The target was a cupin domain-containing protein from Dongia sp.

Target sequence: MGVKLIRFGSNPPAIETGMPGNVISGNPSTKLQNYYTDQTGQFFAGIWESAPGKWQVSYGEEEFCAILAGKAVLTNVEGVAETFQKGDAFVIPKGFTGSWETIEAVKKWYVIFEPKV

Starting antibody Fv, numbered sequentially along each chain: VH: DVQLQESGPSLVKPSQTLSLTCSVTGDSVRSGRYSWIRKFPGNRLEYMGFVALEDIISYNPSLKSRISITRDTSKNQYYLDLNSVTTEDTATYYCANMKRGYWGQGTLVTVSA VL: DIVLTQSPATLSVTPGNSVSLSCRASQSLENKMHWYQQKSHESPRLLIKYASTLISGIPSRFSGSGSGTDFTLSINSVETEDFGMYFCQQSQESLYTFGGGTKLEIK

Predicted structure:
């Protein structure tokens, strides 16, 4: 019996909605559809959206992001800022701390790896 | 075999912060939605809020100014902080993954001078 | 918030008889309504998901029906272990809400 592939858009999971913690400004309502979690609970893949706003972040996991729409700025604790927009892909490594700002409503694909010690 | 277990004080004084821990075994606290629910004397249930993947957090509006839910994936735990408690916050507090049908056994917290 | 109104608040029944519990929603849930049982000193137990799907391990005397705003939990031939509280819960919105509960007690 073969393992089936999971296509984003097919049999979509329920949309999870909420807000990030530690909001600095704006009202960044968020939506999430997590299409896949592996059996170990360490690998996740799905679609995430955010309305404009800024919040503090601290990553305990590795995250790949592909921006499908909108514009975001990530700033580290030393104040170094980088802008990402439609067509950009990047990795947020474990240990990144700083802020995420959604400038224009963002839609992204994500892949997350949660390491075990 | 998934288990959730609440821990924390059973007695809190008014105006203080109620702090509870939910320890999760057999499942990752990062996967899916982990929630806090409380049951008042008189058997009314109140959904307090949740934390989910991508640190999406949502709080019951009636608690918004007082509640904080956080998560520590390295310990496989998540937490409830409820500030400025009154005797009306006396309840049995549950942690749960409701979509998968897992509940802790509940912990009674009494708010009394 | 979606308000769930359960009726009656208390339902007294002789074991062996059948009962129906009502849950009404302030707006359409489609089928995203679930039923819980809670006995004294226990955690809530999911009985029915998505209005009518019986959870594995729950006795077949329990059934659920309805959609939209009106939902019913039916218990055929109530047994003594069935006494306790029953709650409906909606998952149409991310922030879940519960009904006020129906207490099922011995007549």

All structures and effects on binding here are a prediction model's best guesses, and none was measured.

## Variant 1: heavy-chain L53P, E54L, D55Q and I56F

Predicted binding by this variant fell far behind that of the starting design, which remained the baseline. In the original CDR-H2 loop, heavy-chain Leu53 lay against the target's Leu32, Asn34, Phe44, Tyr110 and Ile112, while heavy-chain Glu54 and Ile56 also touched target Leu32. The mutant could not be placed reliably on the target. Proline may have distorted the loop, but no mutation could be blamed individually.

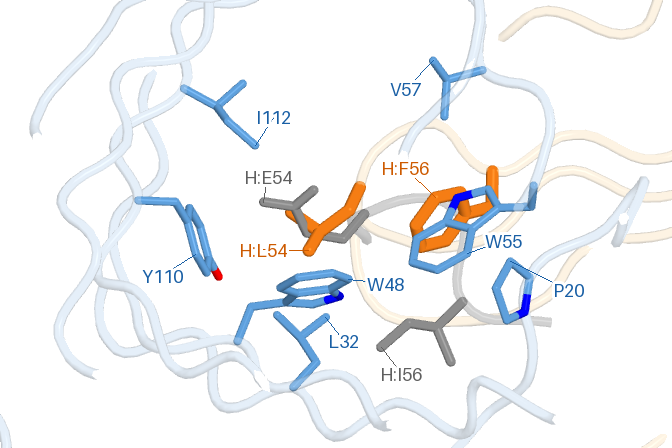
Heavy-chain E54L and I56F, with old side chains in gray, new ones in orange, and target residues including Leu32, Trp48 and Ile112 in blue. Dashes in these pictures mark polar contacts in a single prediction; some don't hold up in repeat predictions, and the text doesn't count them.

## Variant 2: heavy-chain R33K and F50L

The binder carrying R33K and F50L underperformed the baseline in predicted binding. Both original residues met the target's Glu16, heavy-chain Arg33 through a salt bridge and heavy-chain Phe50 through packing. Shorter side chains might have reached it less well, though there was no trustworthy model of the complex to check.

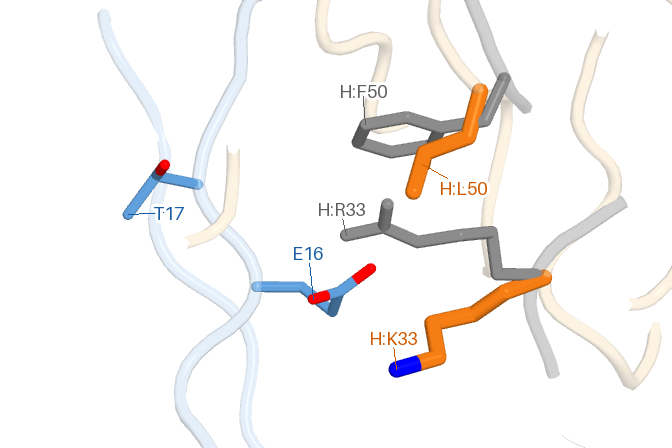
Heavy-chain R33K and F50L beside target Glu16 and Thr17.

## Variant 3: heavy-chain S31R and E54K

Following S31R and E54K, the binder was predicted to hold the target more tightly, and both mutations entered the baseline. Heavy-chain Glu54 had paired with target Lys108 while sitting near the like-charged Glu63. Lysine reversed that arrangement, bridging to Glu63 and packing against it, and kept the contacts with target Leu32, Trp48 and Ile112.

Heavy-chain Arg31 touched target Thr37 and Gly41, whereas serine had touched Phe44. Either mutation could have supplied the gain.

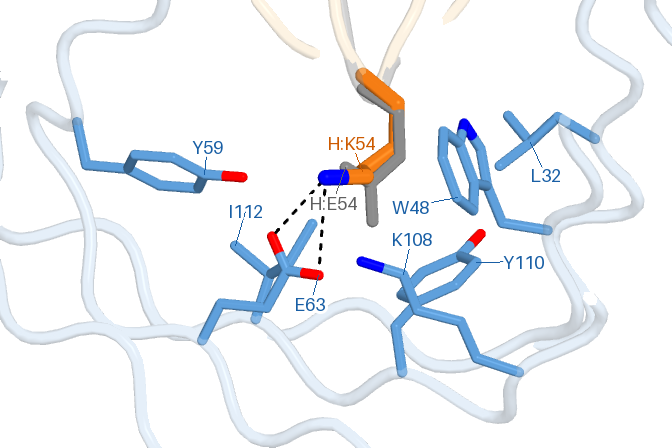
Heavy-chain E54K among target Leu32, Trp48, Glu63, Lys108 and Ile112.

## Variant 4: heavy-chain K54Y and D55V

Where K54Y and D55V were made, computed affinity dropped sharply, and no convincing complex emerged. Tyrosine could not replace the salt bridge from heavy-chain Lys54 to target Glu63, and its ring may have been too bulky beside target Trp48. Heavy-chain Asp55 had only grazed the target, but a branched valine there could have strained the loop.

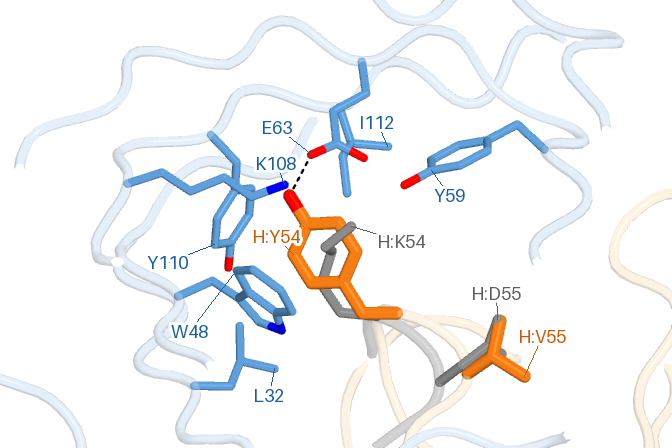
Heavy-chain K54Y and D55V with target Trp48, Glu63 and Lys108.

## Variant 5: heavy-chain K54N

The K54N variant was one to drop, with far weaker predicted binding. Asparagine kept contact with target Trp48 but lost Leu32, Ile112 and the salt bridge to Glu63. A short polar side chain apparently could not fill this partly hydrophobic site as lysine's long carbon chain had.

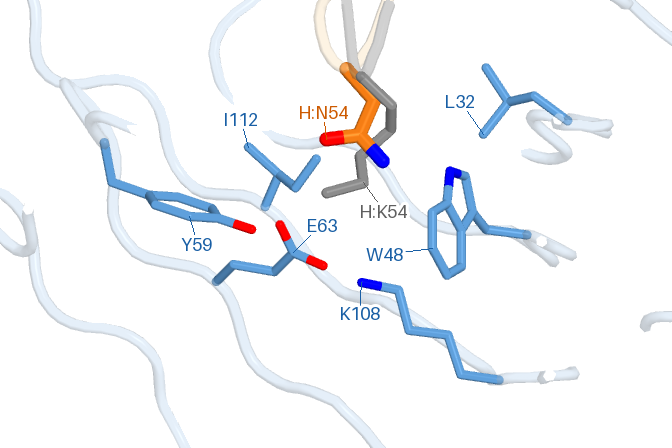
Heavy-chain K54N with target Leu32, Trp48, Glu63 and Ile112.

## Variant 6: heavy-chain R30M and L53F

Modelled binding with R30M and L53F trailed the baseline by a wide margin. Heavy-chain Met30 still touched target Glu61 and Glu114, but without arginine's salt bridges. Heavy-chain Phe53 kept leucine's partners and added target Ile112, while its neighbor Lys54 stopped packing against target Glu63. Lost charge pairing and crowding by the ring were both plausible causes.

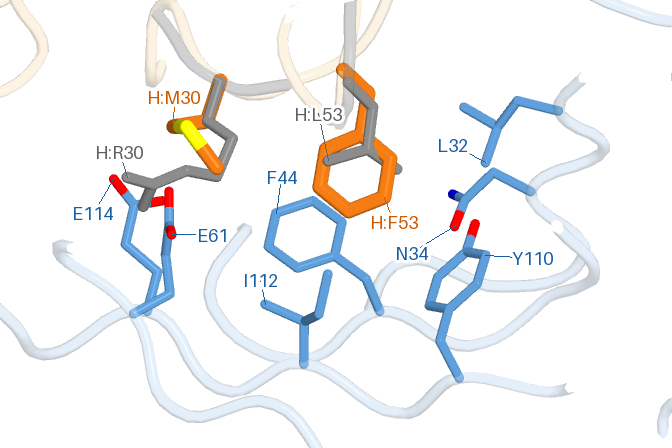
Heavy-chain L53F and R30M with target Phe44, Glu61, Ile112 and Glu114.

## Variant 7: heavy-chain F50L

Carrying F50L as its only new mutation, the binder was predicted to perform far worse than the baseline. Heavy-chain Phe50 had rested against target Glu16, and with leucine the binding position became uncertain. The ring may have supported that contact or the shape of CDR-H2.

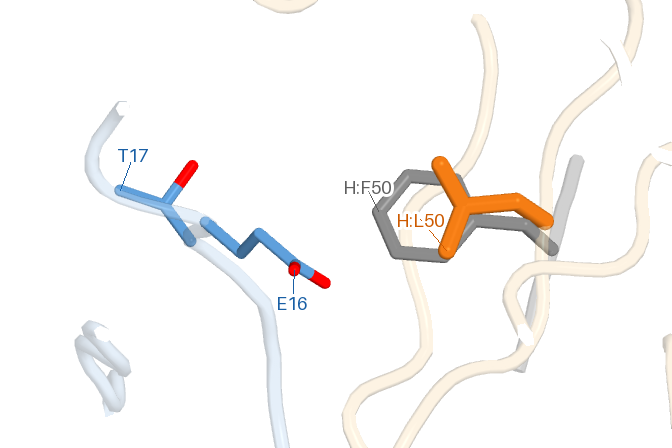
Heavy-chain F50L beside target Glu16 and Thr17.

## Variant 8: heavy-chain R31Y

After R31Y, the binder was expected to bind much less tightly. Heavy-chain Arg31 had reached target Thr37 and Gly41, on either side of the acidic Asp38. A flexible, positive side chain may have suited that stretch better than a rigid ring, although the tyrosine variant gave no dependable structure to inspect.

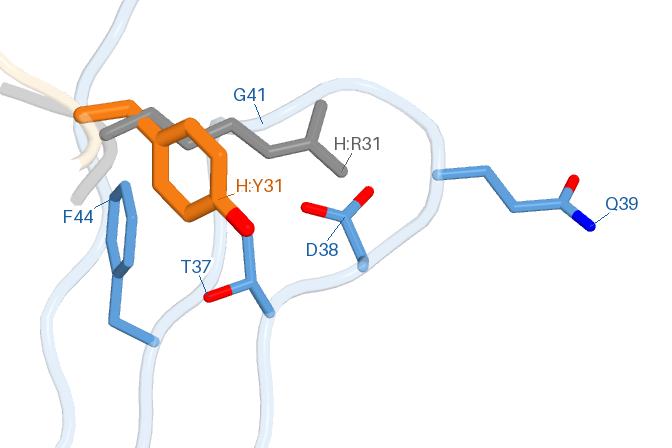
Heavy-chain R31Y with target Thr37, Asp38, Gly41 and Phe44.

## Variant 9: heavy-chain F50R, L53Y, D55T and K99M

With these mutations in place, predicted affinity fell steeply. Heavy-chain Arg50 gained a salt bridge to target Glu16, and heavy-chain Tyr53 kept leucine's contacts. On the same chain, Thr55 stayed peripheral, Met99 had no consistent partner, and Lys54 no longer packed against target Glu63. The contacts did not explain so large a loss, though removing the ring at position 50 and adding one at 53 echoed earlier setbacks.

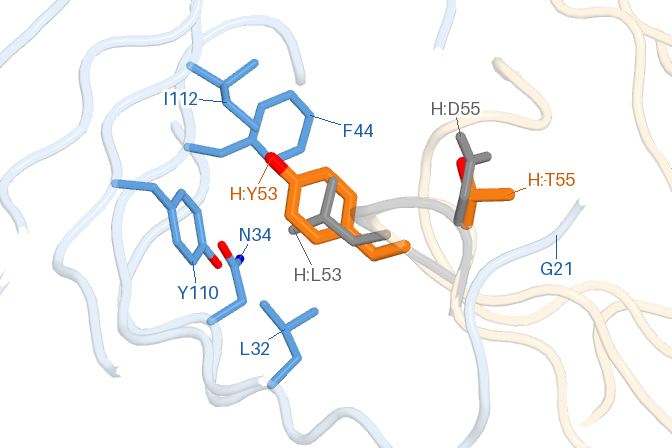
Heavy-chain L53Y and D55T with target Gly21, Leu32, Phe44 and Tyr110.

## Variant 10: heavy-chain F50L and S58L

The F50L and S58L variant was a discard, computed to bind far worse. Heavy-chain Leu58 settled against target Gly18, which serine had only brushed, but heavy-chain Leu50 hardly reached target Glu16. Heavy-chain Ala52, Leu53 and Ile56 also lost their respective packing against target Glu16, Tyr110 and Thr17, suggesting that CDR-H2 had shifted.

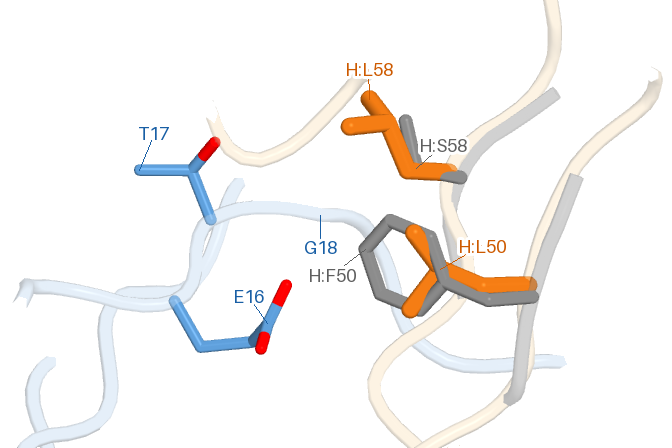
Heavy-chain S58L and F50L along target Glu16, Thr17 and Gly18.

## Variant 11: heavy-chain D55N

Predicted binding by the D55N variant surpassed that of the baseline, and the mutation was carried forward. Aspartate had skimmed target Met19, Pro20 and Gly21, whereas heavy-chain Asn55 formed a backbone-to-backbone hydrogen bond with Gly21. Light-chain Ser94 also regained a hydrogen bond to the backbone of target Thr17, although some nearby CDR-H2 packing was lost. Since the Gly21 bond did not use the side chain, the neutral amide probably helped indirectly, by changing how the loop sat.

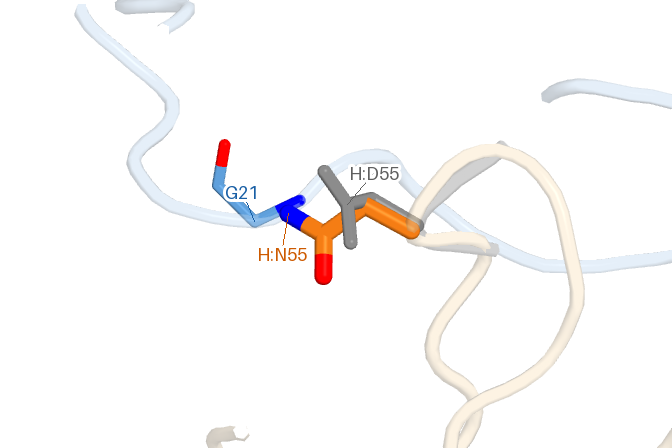
Heavy-chain D55N beside target Gly21.

## Variant 12: heavy-chain R30L, R33K, K54L and I56V

The binder with this set outperformed the baseline in modelled binding, and all four mutations were kept. Heavy-chain Leu54 lay against target Trp48, Tyr110 and Ile112, giving up the salt bridge to Glu63 but also escaping the like charge of Lys108. Heavy-chain Leu30 similarly traded salt bridges for contact with target Phe44, while still touching Glu114.

Heavy-chain Lys33 preserved the salt bridge to target Glu16 and added packing there. Heavy-chain Val56 kept target Leu32 and exchanged Gly18 and Thr30 for Thr17. Light-chain Ser94 gained hydrogen bonds to target Glu16 and the Ile15 backbone. A better hydrophobic match was a reasonable explanation, but the credit belonged to the set.

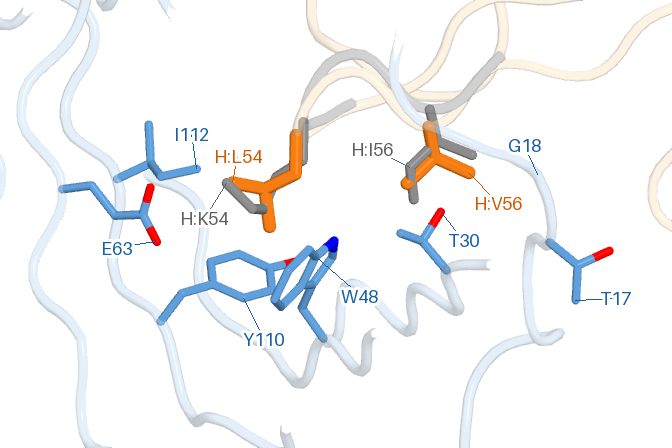
Heavy-chain K54L and I56V with target Thr17, Trp48, Tyr110 and Ile112.

## Variant 13: heavy-chain S28Y, A52Y, L53F and L54M

Where these mutations were made, expected affinity plunged. Heavy-chain Tyr28 swapped serine's hydrogen bond to target Glu114 for contacts with Lys116 and Val117. Heavy-chain Tyr52, Phe53 and Met54 all pressed against target Leu32, with the latter two retaining their positions' earlier partners. The added contacts offered no clear reason for the loss, though the larger side chains may have crowded each other.

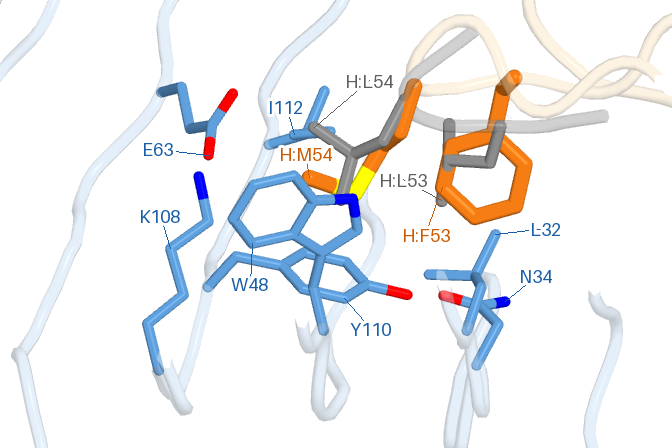
Heavy-chain L53F and L54M with target Leu32, Trp48, Tyr110 and Ile112.

## Variant 14: heavy-chain G32N and light-chain E93T

The G32N and E93T variant was set aside, as it was predicted to bind worse. Neither original residue had a stable target contact. Heavy-chain Asn32 only just reached target Glu16 and Leu32, and light-chain Thr93 found no lasting partner, so the contacts left this result unexplained.

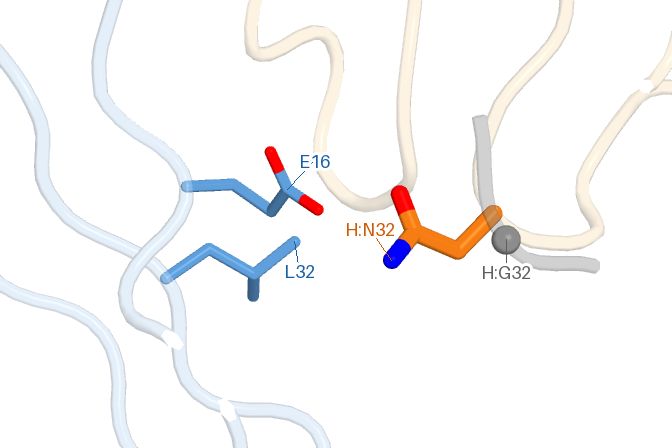
Heavy-chain G32N with target Glu16 and Leu32.

## Variant 15: heavy-chain S28Y, L30E, L53R and N55G

Computed binding by this variant lagged far behind the baseline, with no reliable bound arrangement. Heavy-chain Ser28 and Leu30 had both contacted target Glu114, which could have repelled a new glutamate. L53R put a charge where leucine had met the target's hydrophobic Phe44, Tyr110 and Ile112. Heavy-chain Asn55 by then made only glancing contact, but glycine might have loosened its loop.

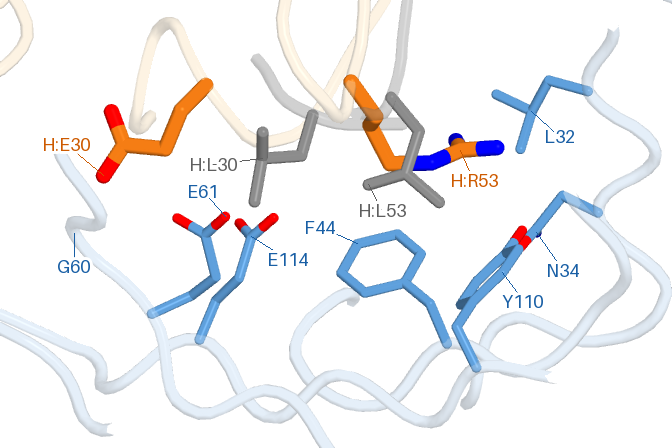
Heavy-chain L53R and L30E with target Phe44, Glu61, Tyr110 and Glu114.

## Variant 16: heavy-chain F50Y and I57L

The binder bearing F50Y and I57L greatly underperformed the baseline in predicted binding. Heavy-chain Tyr50 hydrogen-bonded to target Glu16, which phenylalanine only brushed in this baseline. Heavy-chain Leu57 kept the backbone bond to target Met19 and added packing against Pro20 and Gly21. However, light-chain Ser94 lost its bonds to target Ile15 and Glu16, and heavy-chain Val56 lost target Thr17. The new contacts may have displaced more useful ones.

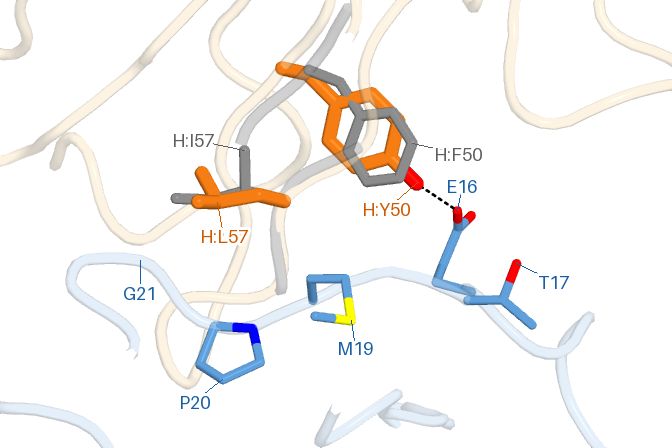
Heavy-chain I57L and F50Y with target Glu16, Thr17, Met19, Pro20 and Gly21.

## What the predictions favored

The best design was variant 12, with a confidently modelled interface and far better predicted binding than the start. It carried heavy-chain R30L, S31R, R33K, E54L, D55N and I56V.

Final sequence: VH: DVQLQESGPSLVKPSQTLSLTCSVTGDSVLRGKYSWIRKFPGNRLEYMGFVALLNVISYNPSLKSRISITRDTSKNQYYLDLNSVTTEDTATYYCANMKRGYWGQGTLVTVSA VL: DIVLTQSPATLSVTPGNSVSLSCRASQSLENKMHWYQQKSHESPRLLIKYASTLISGIPSRFSGSGSGTDFTLSINSVETEDFGMYFCQQSQESLYTFGGGTKLEIK

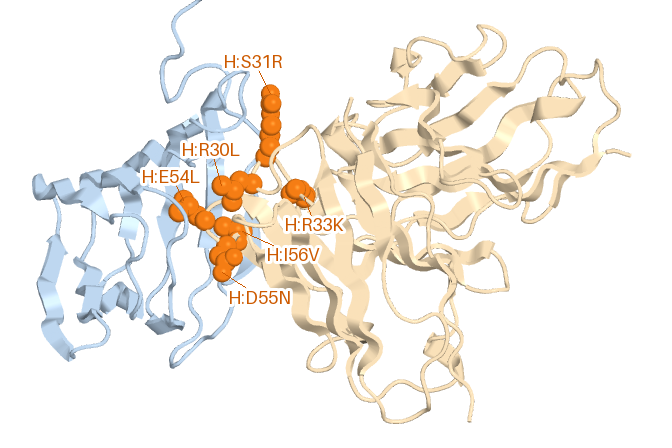
The final complex, with the target in pale blue, the binder in pale orange and side chains that differ from the start as orange spheres.

The predictions favored medium-sized aliphatic side chains against the target's hydrophobic strands. Heavy-chain Leu30, Leu53 and Leu54 together covered target Phe44, Trp48, Tyr110 and Ile112, with heavy-chain Val56 against target Thr17 and Leu32. Heavy-chain position 54 seemed to need nonpolar reach, since lysine and leucine both appeared in improved designs while asparagine fared poorly.

Around that core, the preferred design met target Ile15, Glu16 and Thr17 with hydrogen bonds from light-chain Ser94, and paired Glu16 with a positive charge at heavy-chain position 33. Heavy-chain Ser28 bonded to target Glu114, heavy-chain Arg31 touched target Thr37, and heavy-chain Ile57 paired its backbone with that of target Met19. Neutral asparagine was preferred to aspartate at heavy-chain position 55.

The clearest heavy-chain mutations to avoid were F50L, R31Y and K54N, each predicted to be very costly alone. Every variant that replaced heavy-chain Phe50 or Leu53 lost ground, although Leu53 was only changed alongside other residues. Overall, the predictions favored a compact hydrophobic CDR-H2 with its polar surroundings intact, even over bulkier designs that offered new contacts.